# Edits to a minibinder for a Flavobacteriaceae plasmid stabilization protein

The target was a plasmid stabilization protein from Flavobacteriaceae, possibly a single domain of it. Its site comprised a helical face with both nonpolar and acidic side chains, together with the N-terminal strand.

Target sequence: MKVVWTQKAESSFVGIVEYLEVMWDVNIAVRFVDNVDQTIASIRKNPEMFKISDYDRVSRAAFITKHTTMFYRVLEDIIEIELFWGNFDDPAKMESFFKS

Starting binder, 85 residues: MDILELYYALQGASPEEMVRIFEELSKEMKKLQKELAKVEKKIKKAKGKKKKLKKLKKKEKKIIRQLLHTRLKIQPVPRQWEAMQ

Backbone model:
Amino acid sequence: MKVVWTQKAESSFVGIVEYLEVMWDVNIAVRFVDNVDQTIASIRKNPEMFKISDYDRVSRAAFITKHTTMFYRVLEDIIEIELFWGNFDDPAKMESFFKS
Amino acid sequence: MDILELYYALQGASPEEMVRIFEELSKEMKKLQKELAKVEKKIKKAKGKKKKLKKLKKKEKKIIRQLLHTRLKIQPVPRQWEAMQ
């Protein structure tokens, strides 16, 4: 099956990588990218391996790490990567982190 | 050119332009991988030398960052190619 990325997926992916690199460590950012690649490879073999999300009842939620999720859809002959989301993007958590 | 600017430029790129970009970034990846291997060997040999080890690990981190950024620039090429199939 083809794998296609939306614009929102590309921008959110880059945003998470840059966040991890700056706020944590470059090695953590590399691990995230590796995990995304591995997860997509697994989804190609078994597109329905992750549960459908309550968000829109069509998109599936693939857990990349403890703190990050990749949303994707299985269309007729396409796997569409929709969005990346991280728990550390919570504004309250971000504000607390920078208060030192 | 930042990573997202490159991504959007690839949307309309010719196959020849995509190949050229991929080859240039792949050469940079290989160069940086070789540099990283050299630094990692020096780190292994610097066991117990606190000041030298600190300098080498800082250099290693810079190379890993460069590899990451190059990887992020190269990855849209195969994505765009697959989308065209």

All structures and effects on binding described here came from computational prediction, not laboratory measurement. Each candidate was made from the running best, initially the starting binder, and compared with it. Edits always refer to the binder, which met the target through its first and third helices.

(1) H69L/L72R/E82Q was predicted to weaken binding greatly, and no reliable complex emerged. Binder H69 had hydrogen-bonded to target E21, L72 had packed on target F13 and V17, and E82 had formed a salt bridge with target R44. Removing polar partners while placing a charge on a nonpolar patch probably contributed.

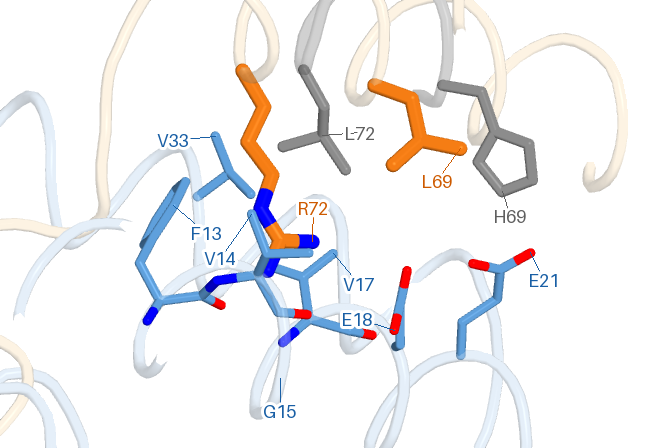
L72R and H69L overlaid on the earlier pose near target F13, V17 and E21, with old side chains gray, new ones orange and target residues blue. The close-ups each come from a single predicted structure, whose polar contacts are dashed; some don't hold up in repeat predictions, and the text doesn't count them.

(2) With I3V/L10V/Q11H, predicted binding was sharply reduced. In the first helix, binder I3 had only grazed target V14, and the other edited residues had no stable target contact. These contacts did not explain why the pose became uncertain.

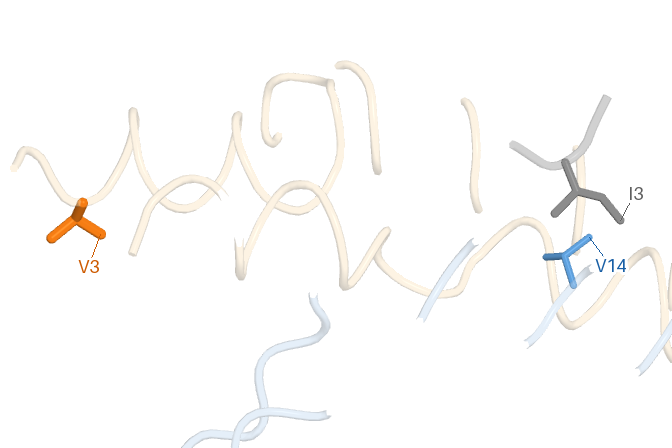
I3V overlaid on the earlier pose near target V14.

(3) K61H/L68E/L72Y was expected to be a much weaker binder and gave no dependable pose. Binder K61 had paired with target D25, a role that mostly neutral histidine would fill poorly. L68 had rested on target V17 and V30, so glutamate probably buried a charge there, while tyrosine may have crowded position 72.

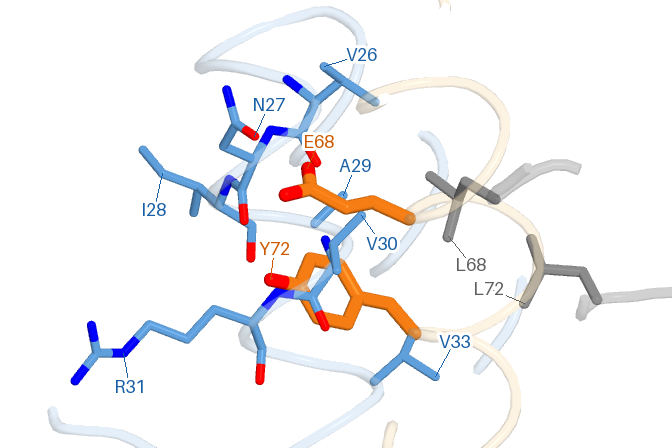
L68E and L72Y overlaid on the earlier pose near target V26, A29, V30 and V33.

(4) L68I/R79S/A83I greatly reduced predicted binding, leaving the pose unresolved. Binder R79 had packed on target W5 and formed a salt bridge with target E10, both probably beyond serine's reach. Isoleucine kept position 68 nonpolar but changed its shape, and binder A83 had only brushed target K2.

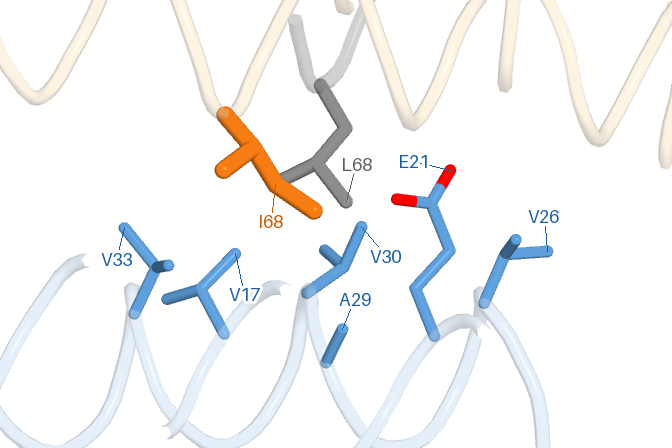
L68I near target V17, V30 and V33.

(5) Y7F/Q11H/G12S was predicted to strengthen binding and became the running best. Binder F7, lacking tyrosine's hydroxyl, kept the packing on target E10 and added target Q7. Elsewhere, binder L4, L68 and L72 gained packing, although R65 and R79 lost some and E82 lost its hydrogen bond to the target V3 backbone. Positions 11 and 12 made no lasting target contact, though replacing glycine may have steadied the helix.

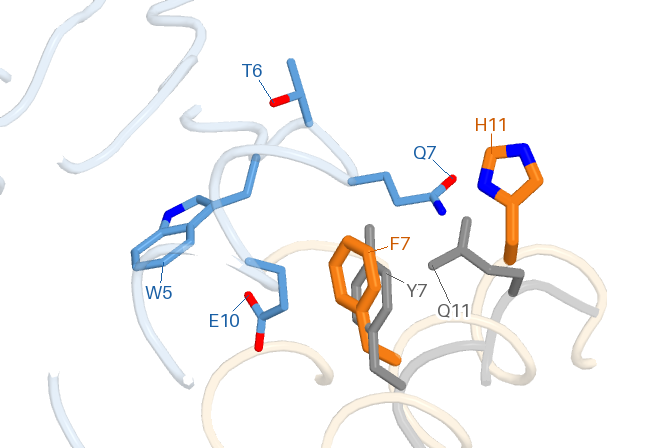
Y7F and Q11H near target Q7 and E10.

(6) For L4A/P76V/E82H, predicted binding was much reduced, and no reliable pose was found. Binder L4 had covered target E10, S11 and V14, a surface probably too broad for alanine. Histidine removed the charge that paired with target R44, while binder P76 had been marginal to the interface.

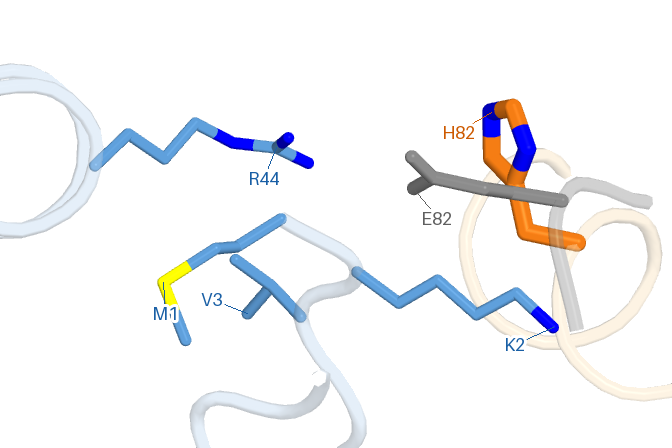
E82H overlaid on the earlier pose near target K2 and R44.

(7) W81Y/A83I was expected to be a far weaker binder. Neither new residue held a target contact, whereas binder A83 had grazed target K2. The packing that binder L4, L68 and L72 had gained in candidate 5 disappeared, though R65 regained packing on target E21. The effect appeared indirect, since binder W81 had no stable target contact either.

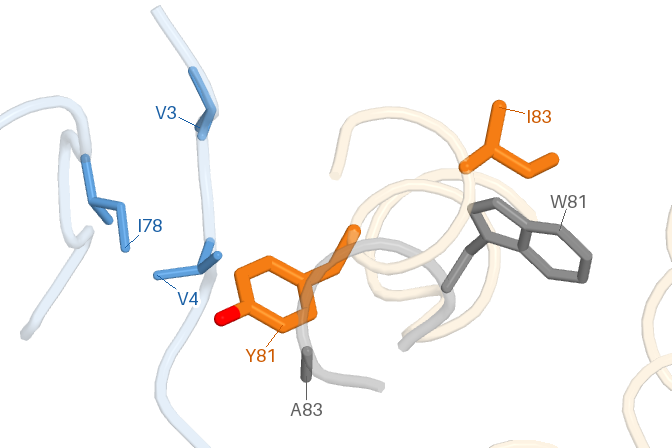
A83I and W81Y near target V3 and V4, with the old binder overlaid on the new pose.

(8) Q75N/P76G improved predicted binding and was carried forward. The shorter N75 gave up a hydrogen bond to target D37, and binder Y8 and R79 lost their packing on target Q7 and salt bridge with target E10, respectively. In exchange, binder I3 packed on target V14, L68 reached target A29, and E82 recovered its backbone hydrogen bond. Removing proline may have let the third helix settle differently.

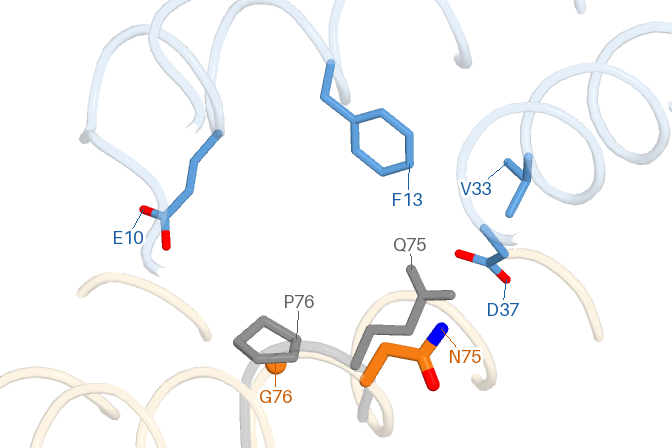
Q75N and P76G near target E10 and D37.

(9) I64T/R79F/E82F was predicted to weaken binding markedly. Binder T64 still packed on target V26, but neither phenylalanine engaged the target. Contacts with target W5, K2, V3 and R44 were lost at those positions, suggesting that aromatic bulk could not replace the long, charged side chains.

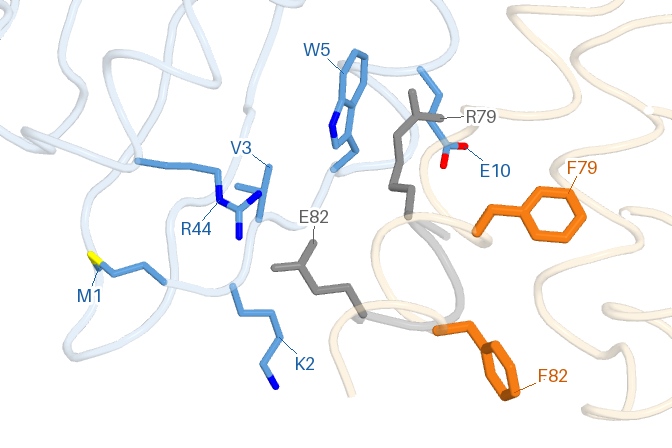
E82F and R79F near target K2, V3, W5 and R44.

(10) Predicted binding fell steeply with K61Y/L72Q/E82D, which yielded no trustworthy complex. Tyrosine removed the charge facing target D25, and glutamine put a polar group where leucine had covered target F13, V17 and V33. Aspartate kept its charge but may have been too short for target R44.

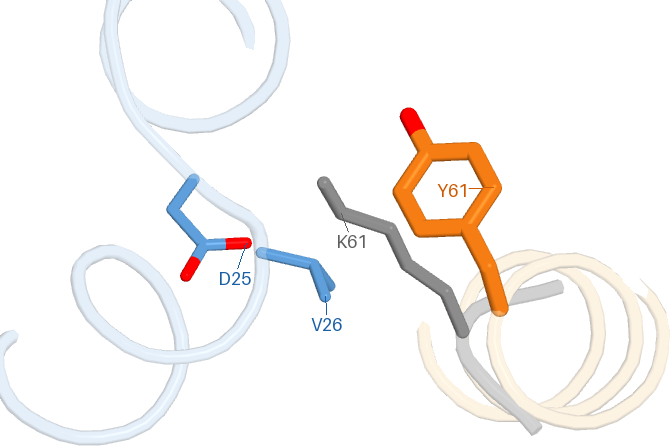
K61Y overlaid on the earlier pose near target D25 and V26.

(11) K61R/R71E/A83G was expected to bind far more weakly, and its pose was uncertain. Binder R71 had formed salt bridges with target D34 and D37, so charge reversal probably introduced repulsion. K61R conserved its charge, while glycine may have loosened the backbone through which binder A83 had hydrogen-bonded to target K2.

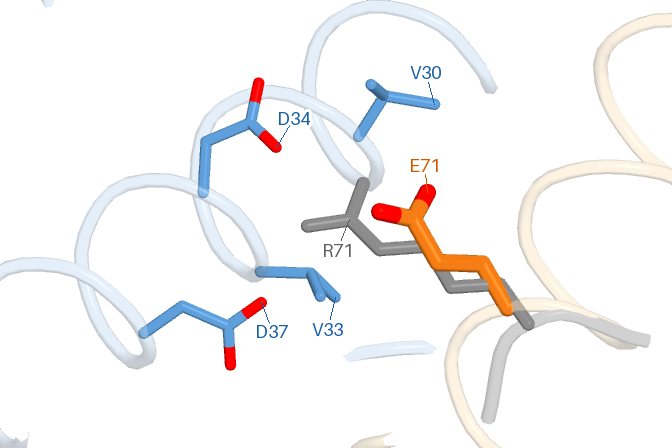
R71E overlaid on the earlier pose near target V33, D34 and D37.

(12) R65Q/H69N/E82A strongly reduced predicted binding, with no dependable pose. Binder R65 and H69 had held target E21 by a salt bridge and a hydrogen bond, which shorter, neutral amides might not reproduce. Alanine also removed the partner of target R44.

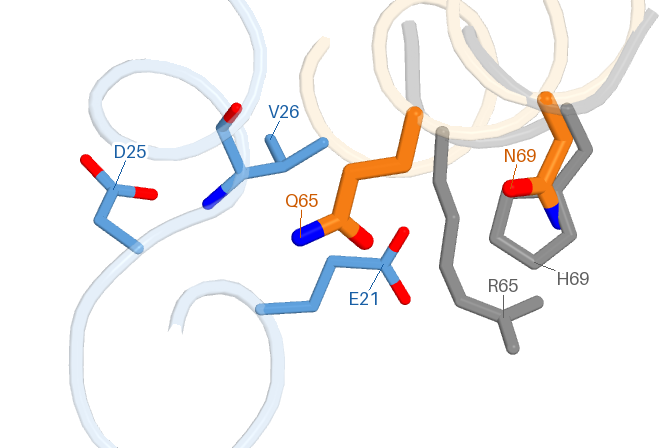
R65Q and H69N overlaid on the earlier pose near target E21 and V26.

(13) L4I/R79Q was predicted to weaken binding substantially. Binder I4 retained target V14 but lost target E10 and S11, suggesting that isoleucine's branching fitted less well. Binder Q79 kept the packing on target W5 and added a hydrogen bond to it, but lacked a positive charge near target E10.

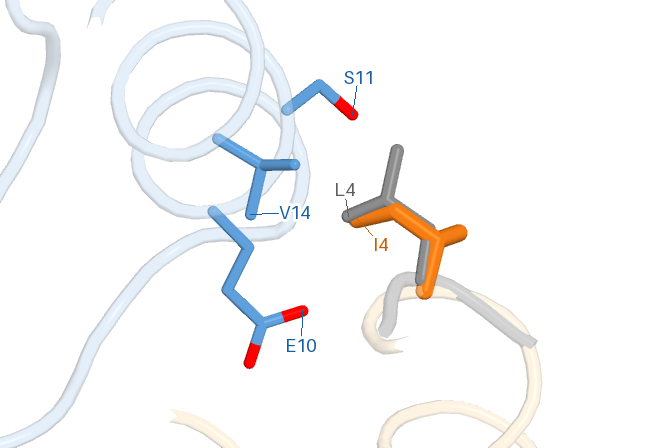
L4I near target E10, S11 and V14.

(14) Under R65N/E82T/Q85V, predicted binding was greatly reduced and the pose was unresolved. The edits removed the charges that had paired with target E21 and R44, a plausible cause. Terminal binder Q85 had made only glancing contact with target K2.

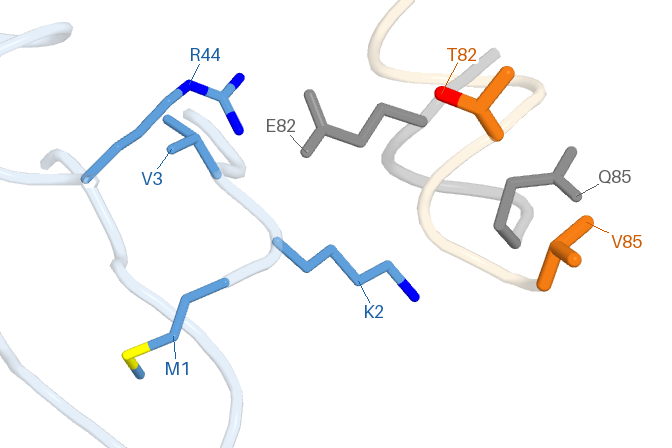
E82T and Q85V overlaid on the earlier pose near target K2 and R44.

(15) K47Q/P78E/A83I was expected to be a stronger binder and became the running best. Binder I83 packed on target V4 in place of alanine's backbone hydrogen bond to target K2. Binder R79 regained its salt bridge with target E10, while E82 lost its backbone hydrogen bond. Positions 47 and 78 had no stable target contact. Because A83I also appeared in candidates 4 and 7, any benefit probably depended on context, perhaps the removal of nearby prolines.

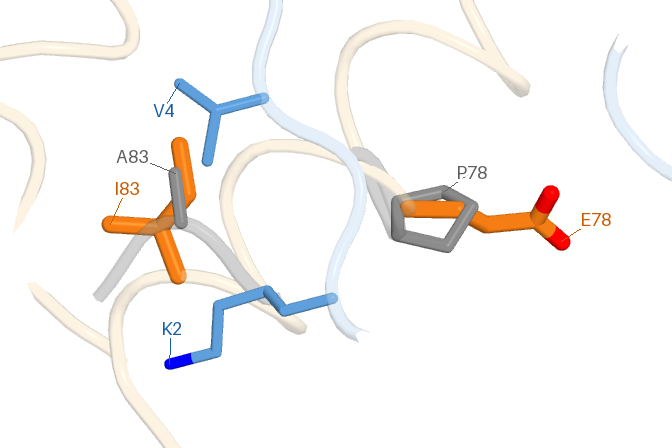
A83I and P78E near target K2 and V4.

(16) I3F/I64S was predicted to weaken binding considerably. Binder F3 and S64 still touched target V14 and V26, respectively, but binder L4 lost target S11 and V14, and K61 lost its packing on V26. Phenylalanine may have displaced L4, while serine offered less nonpolar surface. New contacts from binder L68 and E82 did not compensate.

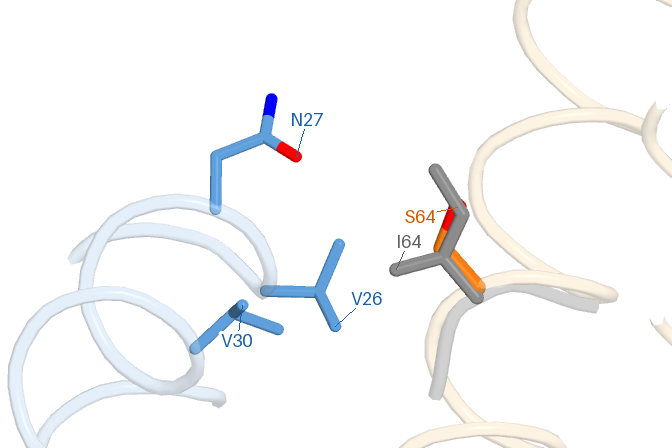
I64S near target V26 and V30.

The overall best was candidate 15, carrying Y7F/Q11H/G12S/K47Q/Q75N/P76G/P78E/A83I. Its interface was modelled with confidence, and its predicted binding was greatly improved over the start.

Final binder: MDILELFYALHSASPEEMVRIFEELSKEMKKLQKELAKVEKKIKKAQGKKKKLKKLKKKEKKIIRQLLHTRLKINGVERQWEIMQ

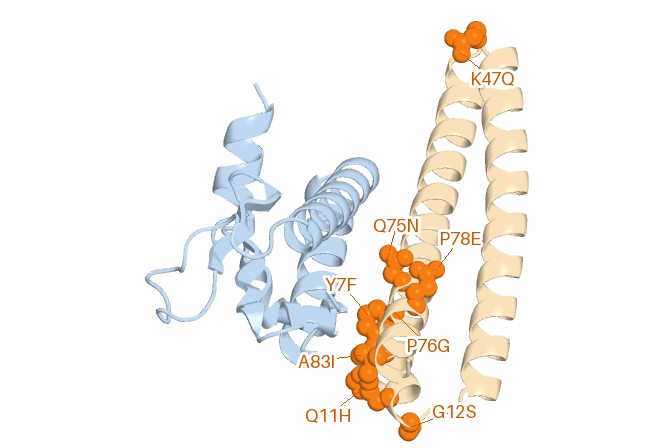
The final complex, with the target pale blue, the binder pale orange and side chains that differ from the start as orange spheres.

Because edits always came in groups, individual preferences remained inferences. The predictions favored a nonpolar center: binder L68 and L72 over target F13, V17, A29, V30 and V33, flanked by I64 on target V26 and by I3 and L4 on target V14. Binder F7 lay against target E10, and I83 against target V4. Around these, the predictions favored long, complementary side chains: binder K61 for target D25, R65 and H69 for E21, R71 for D34 and D37, R79 for W5 and E10, and E82 for K2 and R44. They also favored designs without proline at binder positions 76 and 78. Changes to avoid, on these predictions, were polar or charged residues in the nonpolar center, reshaping L4, and shortening, neutralizing or reversing the salt-bridge partners.